# Substitutions in a minibinder against a bacterial peroxiredoxin

The target is a bacterial protein annotated as a peroxiredoxin, possibly one domain of it.

Target sequence: METDKKGLSIIFHSGSYDRMYHGFSIVLVALALGREVRCFFTYWALQYLVKGKSVFQLNEEGQIHRKLLEDHMKKGHIQEISEILTQAKAMGAKFYVCTNSMGLLNISRDELVNEVDKSMGLTTFLAETGHDQILFI

Starting minibinder, 79 residues: SLIRELERAFRRARRELNEIDFNELQGDMREIIRYVFKKAEEMARRGDDDDEEEIRRLIIILRALIRMLRRQKERQRRQ

In silico complex, binder last:
């Protein structure tokens, strides 16, 4: 039954577009399977939540494949992260942001997209998700 | 009823899916759609009274898929 399904908590740390994109694929799949999904955005991943900011950054590994990814984005085979964020939220995902990461990057809540449910510390996040399966991306 | 809402959301989602090239969707999204549509058919067959919260969750997912499929249609038209 739905109450027996283990929640999924995902800590997003990476600023690399390919990792963020696949991380959101995991979010959407978990939601489709009926699991509760809580996302905790930290460090470089936080930039994807800034209003009006278009982000396409790749880490060293991703840069090797930049042209491939850009070509697929032009063809519409890869959705923009902002669209996937809206989709995941519409499917029931909870979006939390790390207060320490906001301070590190000098980002206030009013600069973040409305899909963000609340900000919290890592301690609070882990306390609230103690029974979840946890992934770090 | 929830089952009628589910059936309505499912029919609308199927209509939107038929208006796009399914094979141009990212592979994980194709698998999500297959799973959700199969689940919706199964829940509609079983009826109202057994899985109310699961039905509500599935309706939410189908409505979100409808929005995504409409964006995909617009994207494919620009190509």
């Amino acid at each position: 039954m739905e109450t027996d399904k283990k929640g999924l908590s995902i800590i997003f740390h990476s600023g690399s577009y390919d990792r963020m994109y696949h991380g959101f694929s995991i979010v959407l799949v978990a939601l489709a399977l009926g699991r509760e999904v809580r996302c905790f955005f930290t460090y470089w991943a936080l930039q994807y939540l800034v209003k009006g900011k278009s982000v396409f950054q790749l880490n060293e590994e991703g840069q090797i494949h930049r042209k491939l990814l850009e070509d697929h984005m032009k063809k519409g085979h890869i959705q923009e992260i902002s669209e996937i964020l809206t989709q995941a939220k519409a499917m029931g995902a909870k979006f939390y942001v790390c207060t320490n990461s906001m301070g590190l990057l000098n980002i206030s809540r009013d600069e973040l997209v409305n899909e963000v449910d609340k900000s919290m510390g890592l301690t609070t996040f882990l306390a609230e998700t103690g029974h979840d399966q946890i992934l770090f991306i | 009823s929830l089952i009628r809402e589910l059936e309505r959301a499912f029919r609308r989602a199927r209509r939107e899916l038929n208006e796009i090239d399914f094979n141009e969707l990212q592979g994980d999204m194709r698998e999500i759609i297959r799973y959700v549509f199969k689940k919706a058919e199964e829940m509609a067959r079983r009826g109202d009274d057994d899985d109310e919260e699961e039905i509500r969750r599935l309706i939410i997912i189908l409505r979100a898929l409808i929005r995504m499929l409409r964006r995909q249609k617009e994207r494919q038209r620009r190509q």

The site is mostly helical, with a hydrophobic patch (target L28, V29, A32, L33 and M91) and polar residues such as target E83 and Q87. The binder meets it mainly with helices 2 and 3. Every structure and outcome here reflects a computational prediction, and none is an experimental measurement.

## I32->V

I32->V, in helix 2, leaves predicted binding about the same and is not kept. Isoleucine rests against target L28, V29 and A32. Valine, one carbon smaller, reaches only the last two, so the contact with target L28 seems dispensable here.

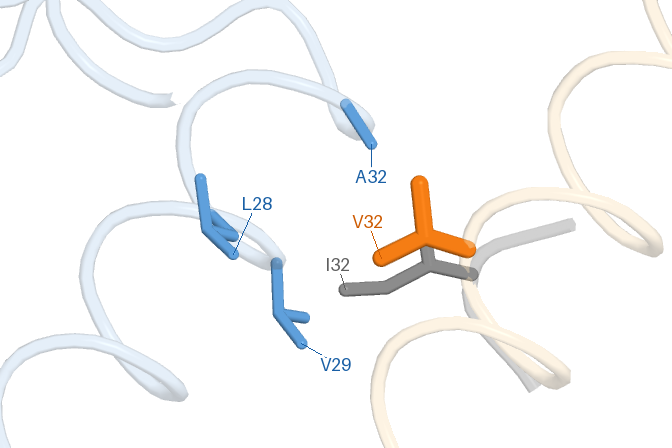
I32->V beside target L28, V29 and A32, with the old side chain gray, the new one orange and target residues blue. Each close-up shows one of several predicted models, with close polar atoms joined by dashes; the discussion ignores those that don't recur across predictions.

## Q72->M

Q72->M, in helix 3, performs on a par with the start in silico and is set aside. Glutamine has no consistent partner, whereas methionine lies against target Q79, and the binder's loop gains contacts with target H77 and I78. Extra contacts alone need not make a better design.

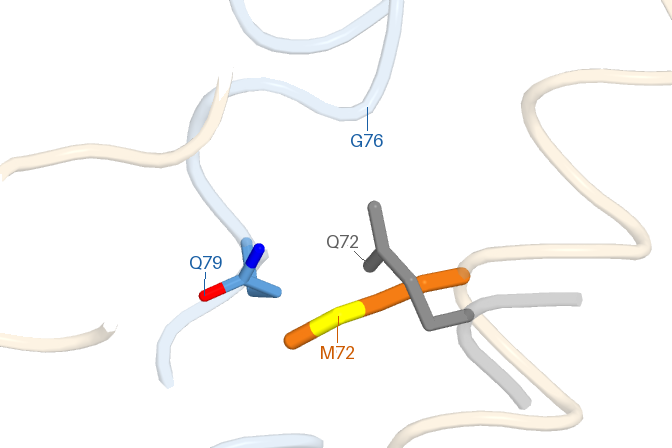
Q72->M with target G76 and Q79.

## E54->M + R75->Q

The helix 3 pair E54->M + R75->Q is predicted to impair binding. E54 has no stable target contact, while R75 forms a salt bridge with target E83. The variant cannot be placed reliably on the target. Losing the charge pair is a plausible cause, but neither substitution is tested alone.

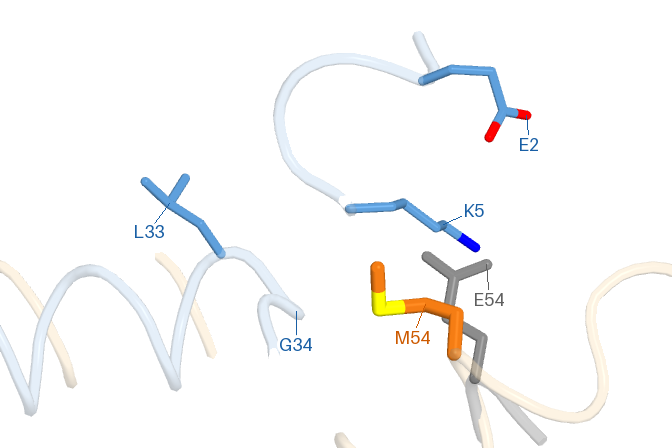
E54->M with target E2, K5, L33 and G34.

## Y35->Q

Y35->Q underperforms the start in silico. This helix 2 tyrosine covers target A32 and L33, and with glutamine the binding arrangement becomes uncertain. A flexible polar side chain is probably a poor replacement for a broad ring on this nonpolar surface.

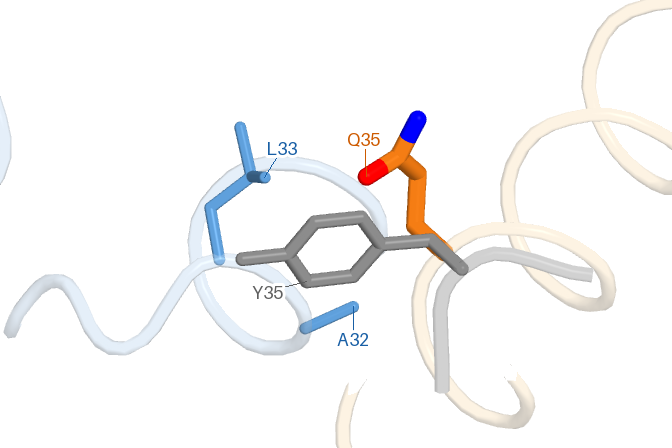
Y35->Q with target A32 and L33.

## Y35->L + L65->K

Together, Y35->L + L65->K are predicted to impair binding. The ring over target A32 and L33 is removed, and a charge replaces a helix 3 leucine that only grazes target Q87. No dependable model of the complex emerges, and either substitution could be responsible.

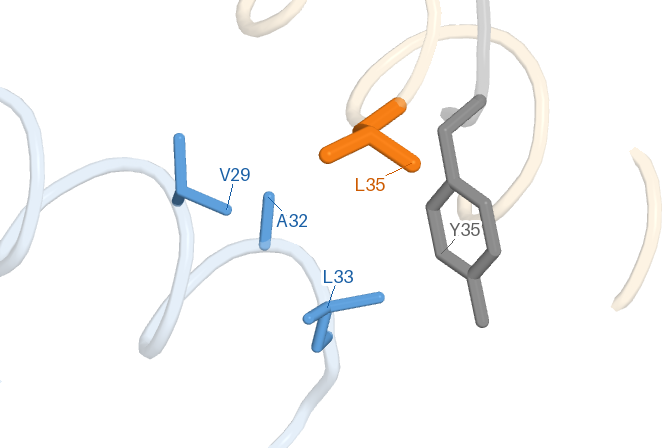
Y35->L with target V29, A32 and L33.

## M29->N

M29->N is predicted to improve binding greatly and becomes the running best. Methionine, in helix 2, hardly reaches target L28, while asparagine hydrogen-bonds to target Q79 and Q87. A short amide that both donates and accepts hydrogen bonds appears to suit these glutamines, even though binder Q26 stops packing against target Y21.

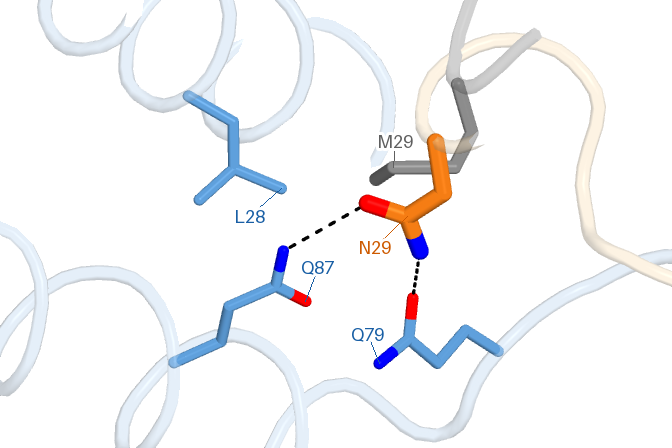
M29->N with target L28, Q79 and Q87.

## M68->L

M68->L, in helix 3, underperforms the new running best in silico. Both side chains sit against target Q87, so the contacts do not explain the decline.

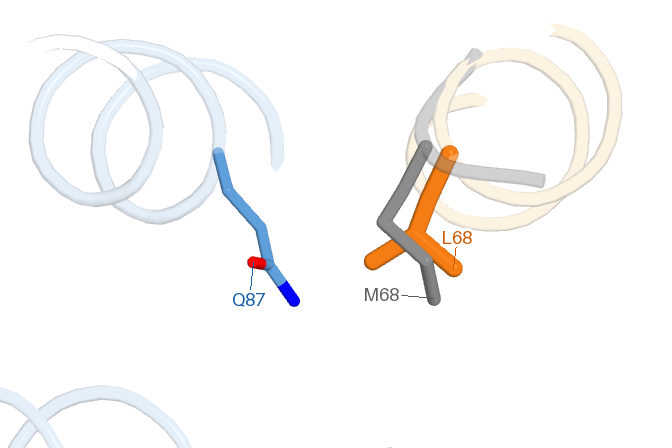
M68->L with target Q87.

## R57->N

R57->N is predicted to impair binding severely. From helix 3, arginine hydrogen-bonds to the backbone of target G34 and forms a salt bridge with target E36. Asparagine lacks both the reach and the charge, which may be why the variant has no well-defined placement.

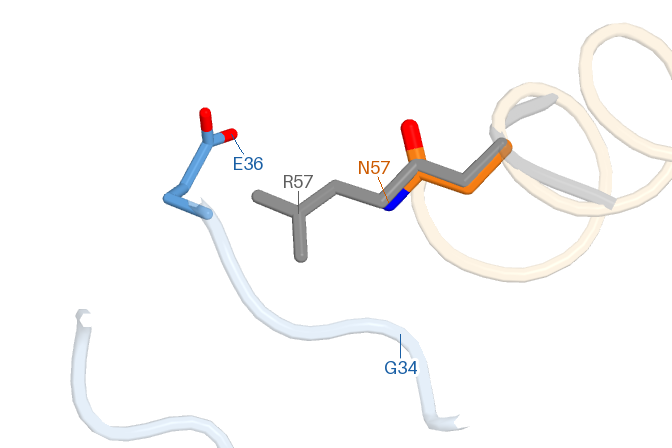
R57->N, laid onto the earlier design's pose, with target G34 and E36.

## Q26->P + D51->N

The loop substitutions Q26->P + D51->N outperform the running best in silico, and both are carried forward. Position 26 trades a hydrogen bond with target Y21 for packing against target Q79. Position 51, previously without a steady partner, now brushes target T3.

Elsewhere, binder G27 gains a backbone-to-backbone hydrogen bond with target H77, binder D28 meets target V29, and binder E53 no longer sits near the like charge of target E36. Proline may stiffen its loop, and asparagine may ease repulsion, but their contributions cannot be separated.

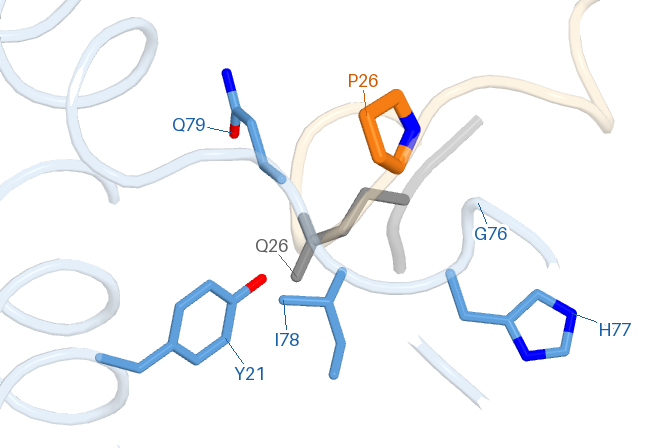
Q26->P with target Y21, G76, H77, I78 and Q79.

## M68->L with P26 and N51 present

This time M68->L makes little difference to predicted binding, and methionine stays. Either residue again contacts target Q87. The contacts do not say why the outcome differs, but a substitution's effect can evidently depend on the surrounding sequence.

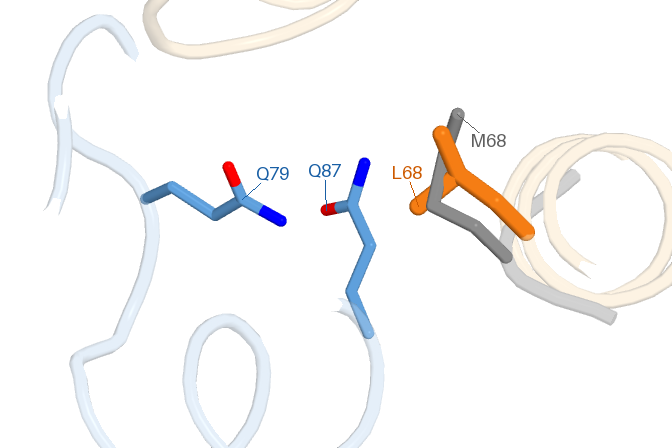
M68->L with target Q79 and Q87.

## D28->H

D28->H, in helix 2, is predicted to improve binding and joins the running best. Aspartate hydrogen-bonds to target S25 and touches target V29. Histidine keeps the bond to S25, adds one to target Q79, and nestles against target Y21, S25 and L28. Its ring seems to suit a spot that needs both packing and polar partners.

Binder P26 and R71 also gain packing against target H77 and E83, respectively. The backbone bond from binder G27 is lost, as is the packing of binder I60 and A64 against target M91.

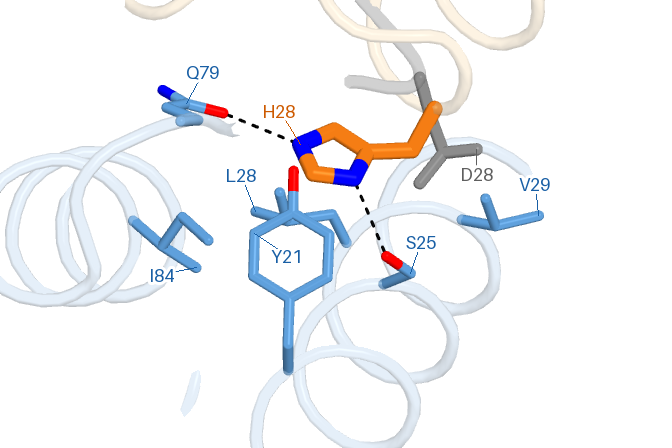
D28->H with target Y21, S25, L28, V29, Q79 and I84.

## E24->N

With E24->N, predicted binding is essentially unchanged, so glutamate remains. This loop residue only skims target G76, and asparagine makes similarly faint contact with target K75, G76 and H77.

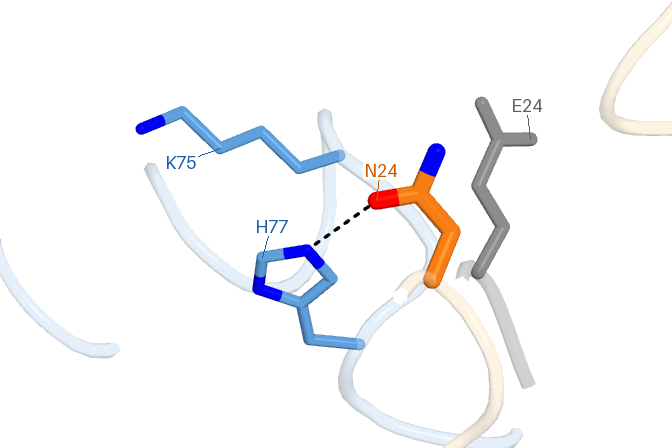
E24->N with target K75 and H77.

## E24->P

E24->P also roughly matches the running best in silico and is not adopted. Proline grazes the same three target residues as asparagine, while binder Y35 loses its packing against target A32. Tolerance of so constrained a residue suggests that position 24 is peripheral.

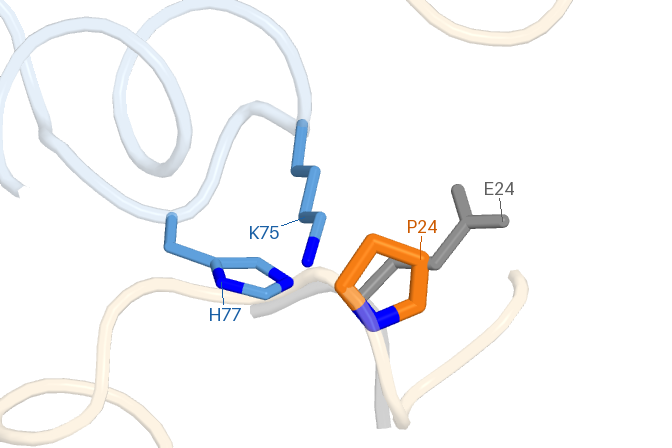
E24->P with target K75 and H77.

## H28->F + I32->V

H28->F + I32->V underperforms by a wide margin in silico. Phenylalanine lies against target H22, S25 and V29 but cannot make histidine's hydrogen bonds to target S25 and Q79. Neither new residue packs against target L28, and several other contacts rearrange.

Because I32->V alone is neutral in the starting design, losing histidine is the likelier cause. However, valine may cost more once position 28 also leaves target L28.

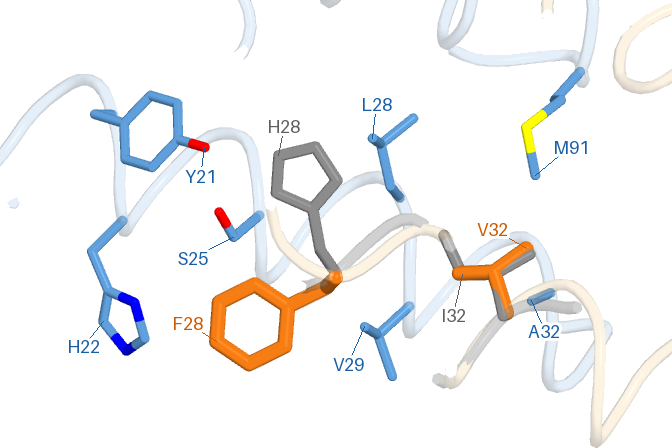
H28->F + I32->V with target Y21, H22, S25, L28, V29, A32 and M91.

## R71->K

R71->K, in helix 3, has no clear effect on predicted binding and is not retained. Arginine leans on target E83, which lysine scarcely reaches. Either that packing matters little or keeping the positive charge is enough.

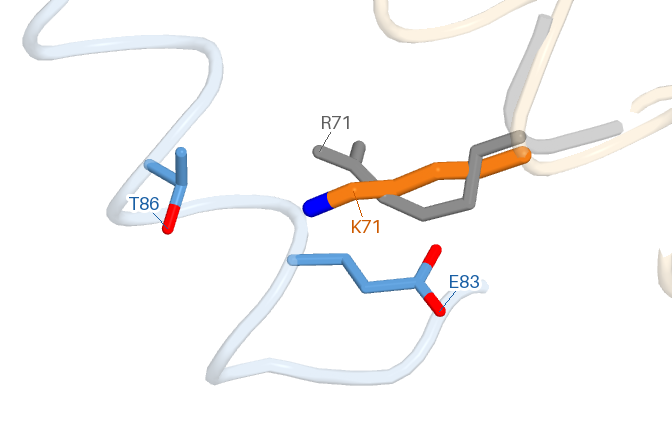
R71->K with target E83 and T86.

## N29->D

N29->D is predicted to impair binding sharply. Aspartate keeps the hydrogen bond to target Q87 but loses the one to target Q79. It is nearly the same shape as asparagine, so the likely causes are its lack of a side-chain donor and the cost of bringing a charge into the interface.

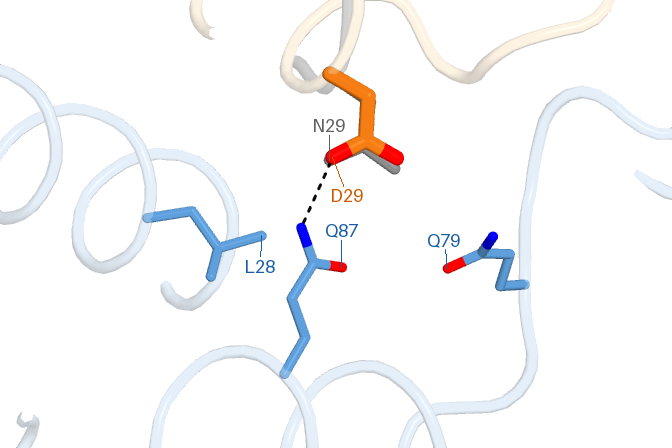
N29->D with target L28, Q79 and Q87.

## I61->W

In silico, I61->W underperforms the running best. This helix 3 isoleucine fits against target A32 and M91, and tryptophan additionally reaches target L31 and Q87. Although binder E24 and I60 gain contacts too, target Q87 loses its hydrogen bond with binder N29 and its packing with binder M68, and binder A64 leaves target A90. The bulky ring probably displaces more useful interactions than it adds.

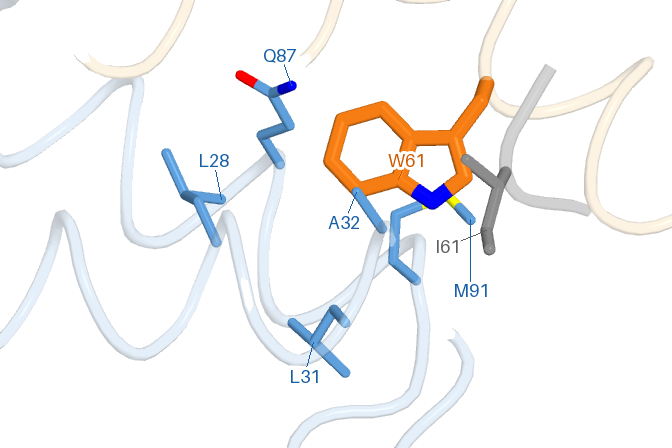
I61->W with target L28, L31, A32, Q87 and M91.

## E24->D

Predicted binding holds steady with E24->D, and the running best stands. Both acids make only glancing contact with target G76, consistent with the other neutral substitutions here.

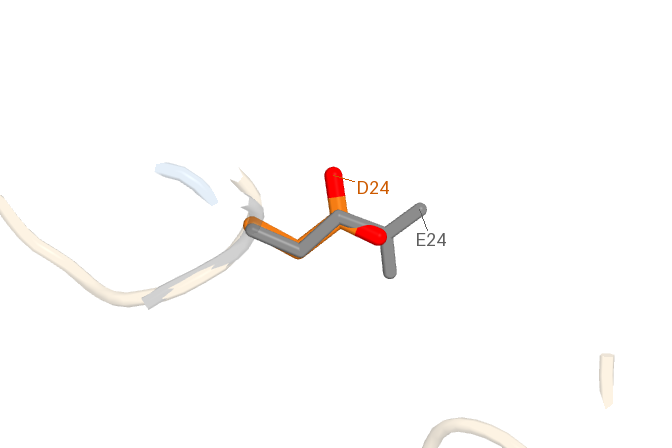
E24->D, with no target residue close enough to be drawn.

## I60->Q

I60->Q, in helix 3, comes out about even in silico and is not kept. Isoleucine sits at the fringe of target A90 and M91. Glutamine hydrogen-bonds to the backbone of target A90, and binder R57 gains a bond to the backbone of target R35. These bonds may only repay the cost of removing water from the polar groups.

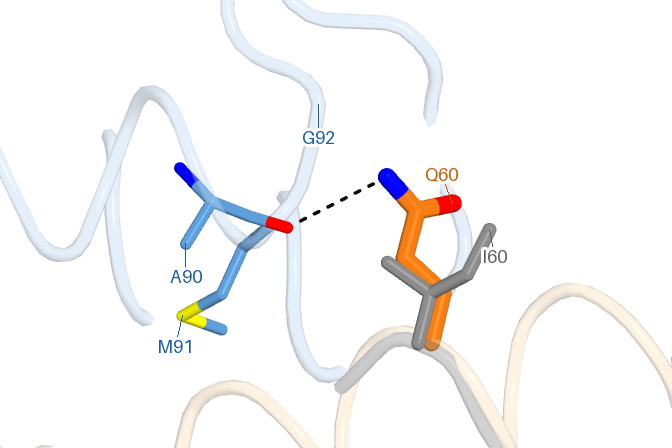
I60->Q with target A90, M91 and G92.

## The final design

The overall best carries Q26->P + D28->H + M29->N + D51->N. It far outperforms the start in silico, and its interface is modelled with confidence.

Final sequence: SLIRELERAFRRARRELNEIDFNELPGHNREIIRYVFKKAEEMARRGDDDNEEEIRRLIIILRALIRMLRRQKERQRRQ

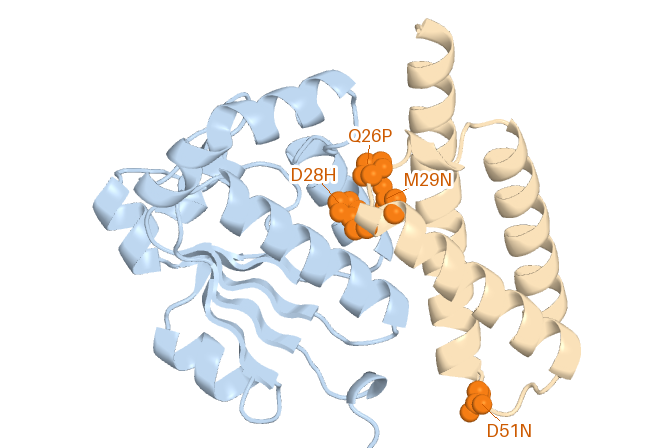
The final complex, with the target pale blue, the binder pale orange and side chains that differ from the start as orange spheres.

## What this target wants from a binder

The predictions favor well-matched polar side chains on helix 2: an asparagine at 29 that bridges target Q79 and Q87, and a histidine at 28 that packs against target Y21 and L28 while bonding to target S25 and Q79. In the binder's loops, P26 and N51 are favored as a pair.

Over the hydrophobic patch around target A32, the models favor tyrosine at binder position 35 and moderately sized aliphatic residues at 32 and 61. On helix 3, they favor a long, positive R57 near target G34. Binder M68 is the safer choice against target Q87, and binder R75 is probably worth keeping opposite target E83, although its role is not isolated.

The changes to avoid are an acid at 29, a short neutral residue at 57, glutamine at 35, tryptophan at 61 and probably a ring without hydrogen-bonding groups at 28. The substitutions tried at binder positions 24, 60, 71 and 72 make little predicted difference, even when they add contacts.